The starting design is a 63-residue minibinder set against a ketosteroid isomerase-like protein from Pseudomonadota.

Target sequence: MSINRDTVASFYAALAAGDAGAALGTMAEDINWVGMDGWPYRATGRGPEAVAEGILAPMMADWEHLTVTPASILDAGDVVVATGRYGGVHRSTGKTLDVAFAHLWEVNDGKLAGFRQFTDTLLVDRAMR

Starting binder: SVTERFIRLRASNPRDRREKAAEAFRIVLKAYRAVKDKPGVKFKGPIRVDAPNVFIHIRTEEN

A model of the two together, with the target as the first chain:
């Protein structure tokens, strides 16, 4: 088993447990968080503060029962690849989100140093309108 | 001994909820950093941030 894979898995486990401190604690101080083109949330700079304020906080604020559920986490050497599904209900529209994702993670010294997201932003946009 | 802290950042509308959620996460990060380097002090369970009323629950245990 891979230490890098386990580091990535611990982030998803922290989210599932609703443990904001543990989730932020997996991140390197200079984490680079790059969402999918057209994703409605953006980190403005590097680091856990930028991710917390630009990504995690607005997602918690907008979505009820938001889930990020990995189906597969594979150590591909230079990156860890996770695939899975987003789920949730948009608080303003009441519409359900159910979309696939792929995440590419860079792990340095046991911390998440990079994140790149691929997902279907059309389905996200439709749930928000 | 176990210390509990509850913080509420009451939100009045969706835009305010986003602002309060951002403030909540800043509080969580600050608390996490303050505790992680202190000998004999640790979090007892998850640090939760909840909506729609933007609620933070922090528990720490000191040995």

Every structure and binding outcome here is a computed prediction, and none comes from an experiment.

The binder's first helix lies across the target, with F25 and L29 against a largely nonpolar patch that includes target A20, L24, L56 and M60. Around them, binder R18, R26 and R33 form salt bridges with target D62, E53 and E29. The binder's second strand runs beside the target loop at D19. Each mutant is compared with the parent sequence, meaning the best design so far.

## Phenylalanine at 32

Q: Does Y to F at position 32 make the binder bind the target better?

A: No, it is predicted to bind worse. Binder Y32, on the first helix, rests on target G21 and G25, and with phenylalanine the model cannot place the binder confidently. Only a hydroxyl is removed, so that group may matter, though the contacts do not show how.

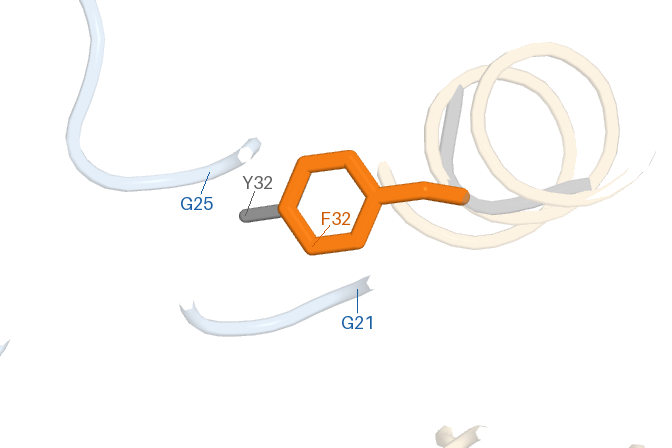
Y to F at position 32 beside target G21 and G25, with the old side chain gray, the new one orange and target residues blue. In every panel, a dashed line is a polar contact in that particular model; the text follows the consensus of the predictions, so the two can differ.

## Tyrosine at 47

Q: What does I to Y at position 47 do to binding?

A: Improvement, by prediction. In the second strand, isoleucine makes backbone hydrogen bonds to target D19 and A20 and touches G21. Tyrosine instead pairs its backbone with target G18 and lies against G18, D19, A20 and M60.

Binder G45 takes over the bonds to D19 and A20, and binder F43 reaches target G21, while binder F25, Y32 and P46 give up some packing. The gain may come from this shifted strand pairing more than from the ring itself. This mutant becomes the parent sequence.

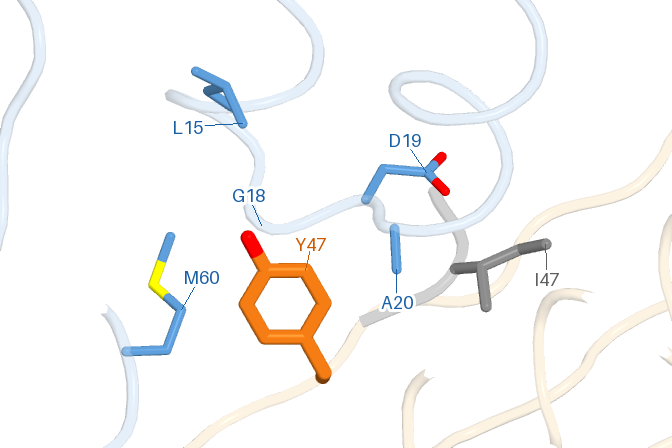
I to Y at position 47 near target G18, D19, A20 and M60, with the old binder laid onto the new pose.

## Histidine at 25, isoleucine at 26

Q: F to H at position 25 with R to I at position 26: gain, loss or wash?

A: A predicted loss. On the helix, histidine keeps phenylalanine's contacts with target A52, L56 and A57 but loses A20 and L24. Isoleucine touches target E49 and gives up arginine's salt bridge to E53. Binder G45 and Y47 also loosen their hold. A more polar ring on a greasy patch and a missing charge could each hurt, and the pair cannot be separated here.

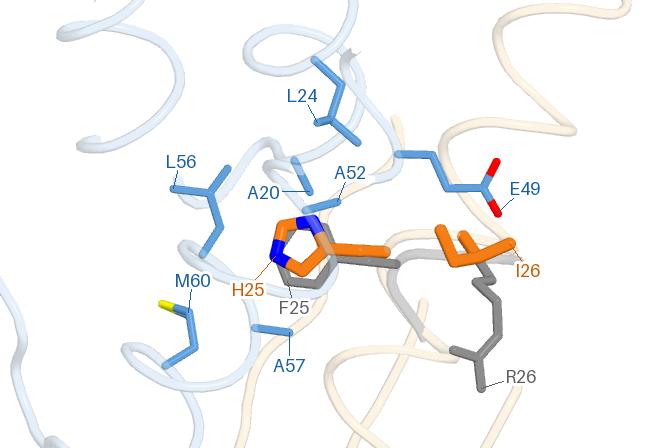
F to H at position 25 and R to I at position 26, with target A20, L24, E49, A52, L56 and A57.

## Valine at 29

Q: Does L to V at position 29 strengthen binding?

A: No, predicted binding falls. Leucine reaches from the helix to target L24, P48 and E49, while the valine mutant has no dependable placement. Valine is shorter and less suited to helices, so it probably fills this space poorly.

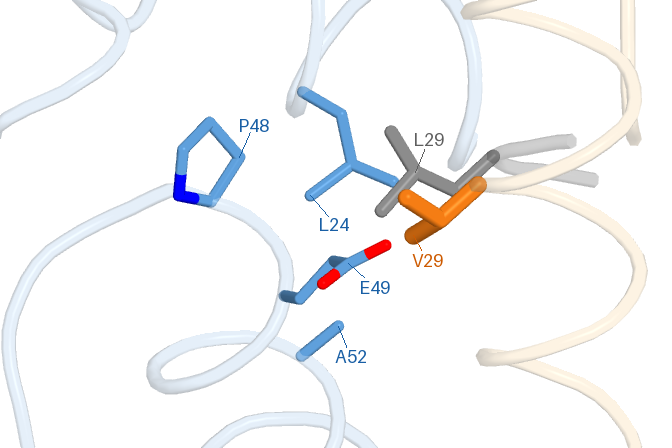
L to V at position 29, with target L24, P48, E49 and A52.

## Glutamine at 49

Q: What verdict describes the effect of V to Q at position 49?

A: Decline, in the model. Valine, in the second strand, sits on target M60 while its backbone hydrogen-bonds to R91. Glutamine only grazes M60, A61 and R91. Binder F25 regains target M60 and binder R33 pairs with target E49, but these apparently cannot replace a compact nonpolar side chain beside the methionine.

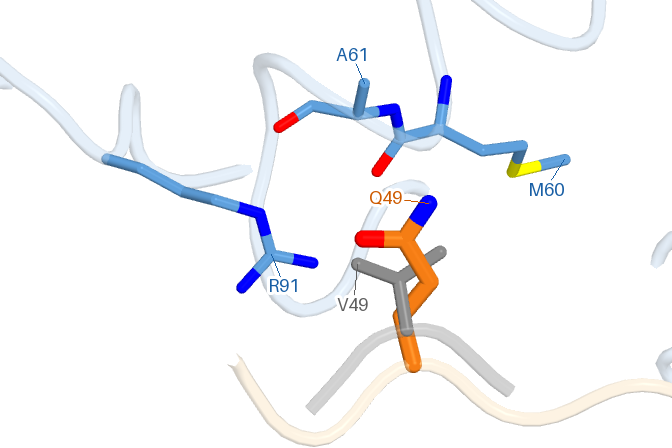
V to Q at position 49, with target M60, A61 and R91.

## Proline at 49

Q: A quick check on V to P at position 49: gain, loss or wash?

A: A large loss is predicted. Valine's contacts with target M60 and R91 give way to an uncertain pose. Proline restricts the backbone and lacks an amide hydrogen, so it probably distorts the strand that presents this position.

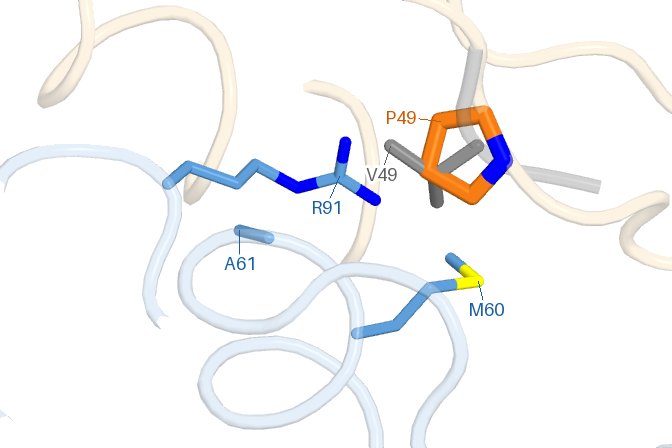
V to P at position 49, with target M60, A61 and R91.

## Phenylalanine at 47, arginine at 49

Q: Do Y to F at position 47 and V to R at position 49 improve binding together?

A: No, predicted binding is far worse. In the parent sequence both strand residues touch target M60, and Y47 also lines the G18 loop. The mutant yields no convincing complex. Arginine could suit M60 poorly and be repelled by target R91, but neither change is tested alone.

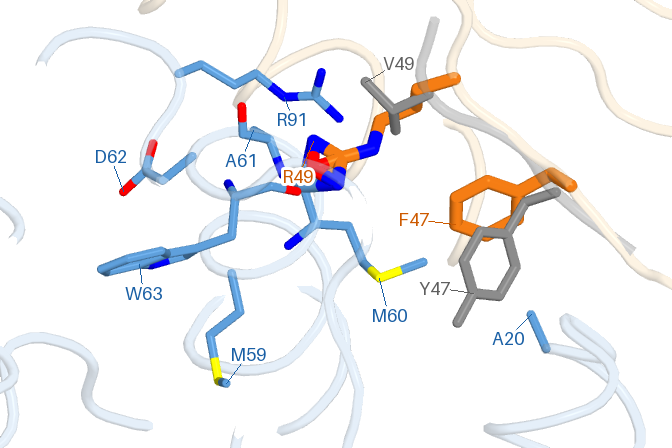
Y to F at position 47 and V to R at position 49, with target A20, M60, A61 and R91.

## Tyrosine at 26

Q: How does R to Y at position 26 affect binding?

A: Decline, and a steep one in the prediction. Arginine extends from the helix to form a salt bridge with target E53, whereas the tyrosine mutant finds no reliable pose. As with isoleucine here, the positive charge is gone, suggesting that this acidic spot needs a basic partner.

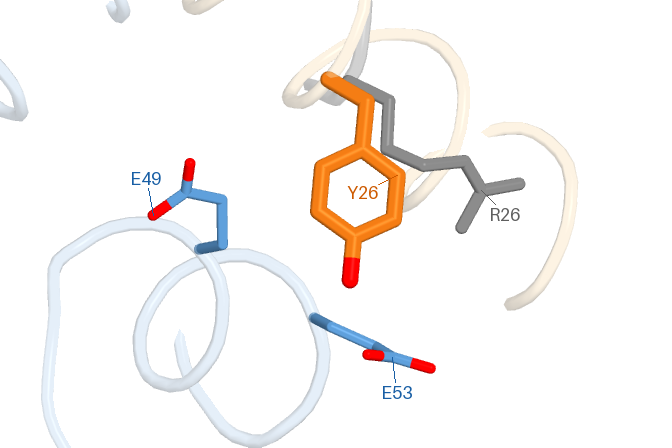
R to Y at position 26, with target E49 and E53.

## Serine at 32

Q: Is Y to S at position 32 a gain, a loss or a wash?

A: A computed loss. Tyrosine covers target G25, while serine makes no lasting contact, and a new salt bridge from binder K36 to target E29 does not compensate. Glycine leaves a flat surface that a ring can cover. Since phenylalanine also fares worse, the position seems to favor ring and hydroxyl together.

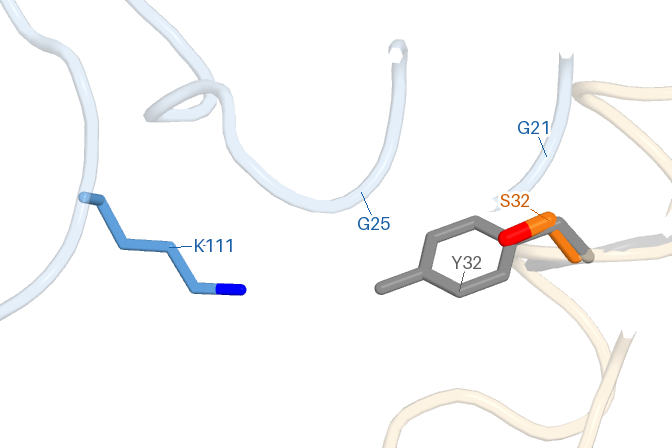
Y to S at position 32, with target G21, G25 and K111.

## Isoleucine at 17

Q: Does R to I at position 17 help the binder hold the target?

A: No, binding is expected to weaken. This helix arginine lies against target A61 and hydrogen-bonds to its backbone, despite the like charge of target R91 nearby. Isoleucine hardly reaches A61. Binder V49 also loses its bond to R91, though binder R33 gains a salt bridge to target E49. Arginine's reach and hydrogen bond seem to outweigh any repulsion.

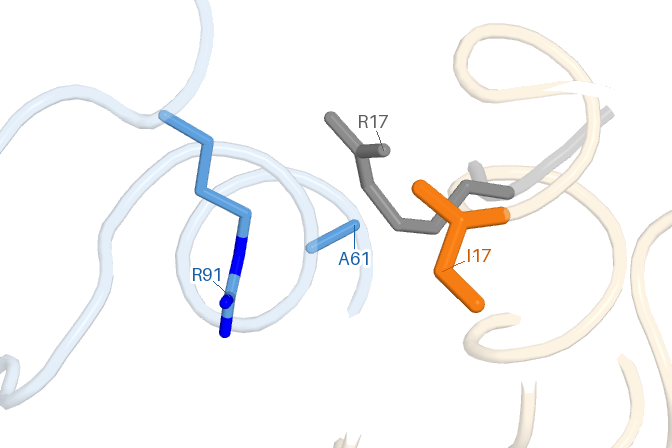
R to I at position 17, with target A61 and R91.

## Alanine at 14

Q: What verdict sums up P to A at position 14?

A: Improvement, as modelled. Neither residue makes steady contact with the target, so the contacts do not explain it. Alanine favors helices and may steady the first helix, which carries much of the interface. The change is kept.

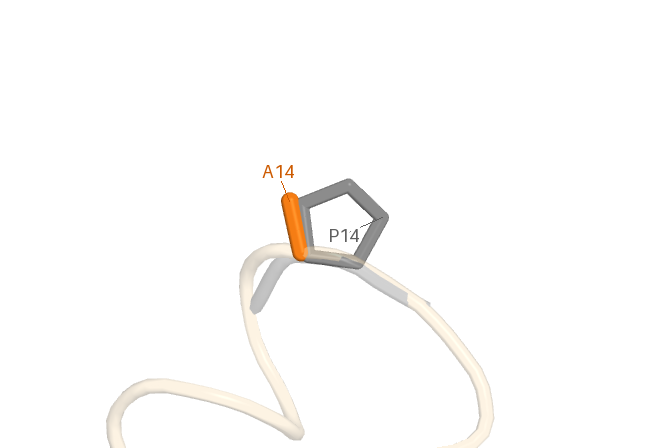
P to A at position 14, with no target residue close enough to draw.

## Isoleucine at 46

Q: P to I at position 46: gain, loss or wash?

A: A large predicted gain. Proline only brushes target G18, D19 and A20, while isoleucine settles against G18 and D19. Next door, binder G45 adds a backbone hydrogen bond with target G21. Isoleucine is well suited to strands, so it plausibly improves both packing and backbone alignment. This mutant is the new parent sequence.

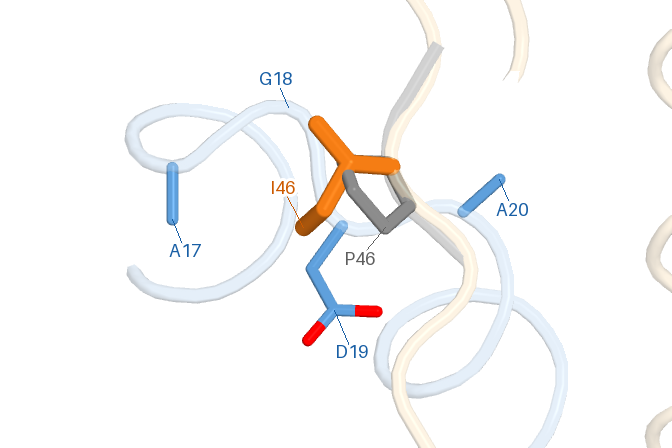
P to I at position 46, with target A17, G18, D19 and A20.

## Lysine at 19

Q: Does E to K at position 19 make the binder bind better?

A: No, predicted binding stays about the same. Neither side chain at this helix position steadily touches the target, which probably explains why reversing the charge matters so little. The parent sequence stands.

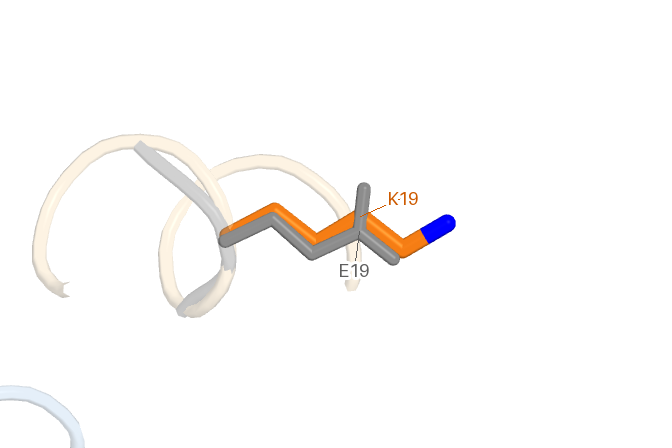
E to K at position 19, with no target residue near enough to show.

## Glutamate at 45

Q: What follows from G to E at position 45?

A: Decline, predicted to be large. This strand glycine pairs its backbone with target A20 and G21, and with glutamate the binder's placement becomes uncertain. So close an approach probably leaves little room for a side chain, especially an acidic one near target D19.

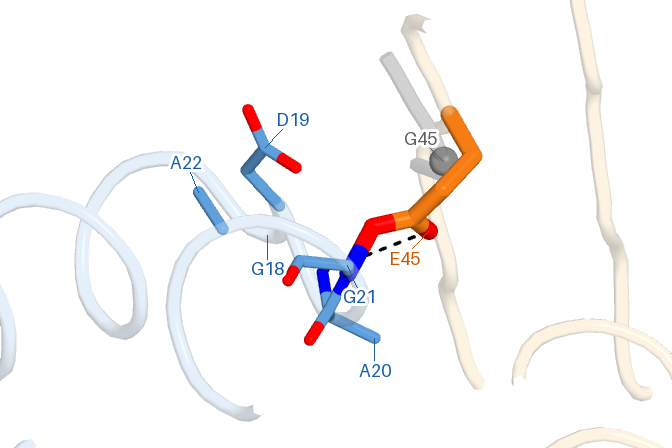
G to E at position 45, with target G18, D19, A20, G21 and A22.

## Asparagine at 15

Q: Is R to N at position 15 a gain, a loss or a wash?

A: A wash, by prediction. Neither arginine nor asparagine holds a contact with the target from this helix position, so the charge appears dispensable. The change is not kept.

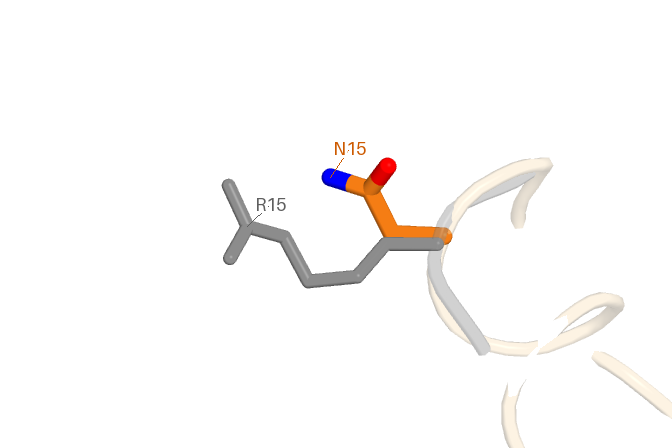
R to N at position 15, with no target residue within drawing range.

## Lysine at 19, isoleucine at 47

Q: Do E to K at position 19 and Y to I at position 47 together improve binding?

A: Yes, predicted binding goes up, and both changes are kept. Binder position 19 still has no steady target contact. Isoleucine at 47 loses tyrosine's packing on target G18 but keeps the backbone bond to it and the contacts with A20 and M60.

Lysine alone makes little difference, so isoleucine is the likelier cause. Although it restores the starting residue, the shifted strand pairing persists. With I46 now alongside, the smaller side chain may fit better, though the contacts do not establish why.

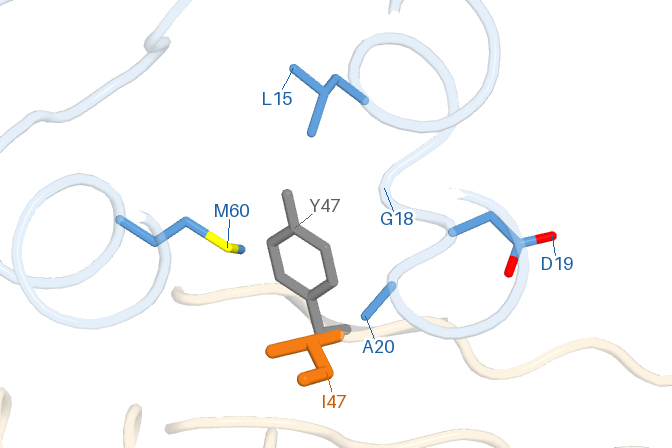
Y to I at position 47, with target L15, G18, D19, A20 and M60.

## What the predictions favor

The last mutant is the best overall, with a confidently modelled interface and far better predicted binding than the start. It differs from the start by P to A at position 14, E to K at position 19 and P to I at position 46.

Final binder: SVTERFIRLRASNARDRRKKAAEAFRIVLKAYRAVKDKPGVKFKGIIRVDAPNVFIHIRTEEN

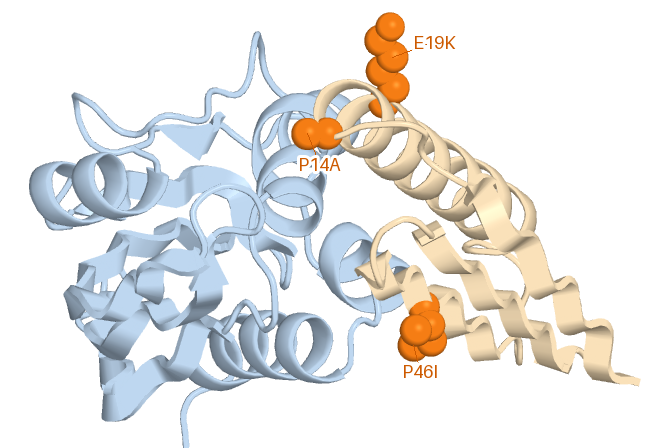
The final complex, with the target pale blue, the binder pale orange and side chains that differ from the start as orange spheres.

On the binder's helix, the predictions favor large nonpolar residues, F25 and L29, over the target patch around A20, L24 and L56, with Y32 covering target G25. Arginines line the edges: binder R17 reaches the backbone of target A61, while binder R18, R26 and R33 meet acidic side chains. Away from the interface, binder position 14 does better with alanine than proline, and positions 15 and 19 tolerate the polar changes tried.

On the strand, the predictions favor G45 for close backbone pairing with target A20 and G21, followed by branched nonpolar residues: I46 against target G18 and D19, and I47 and V49 against target M60. They argue against proline at binder positions 46 and 49, glutamate at 45, long polar side chains at 49, trimming 29 or 32, and trading the arginines at 17 or 26 for hydrophobic residues.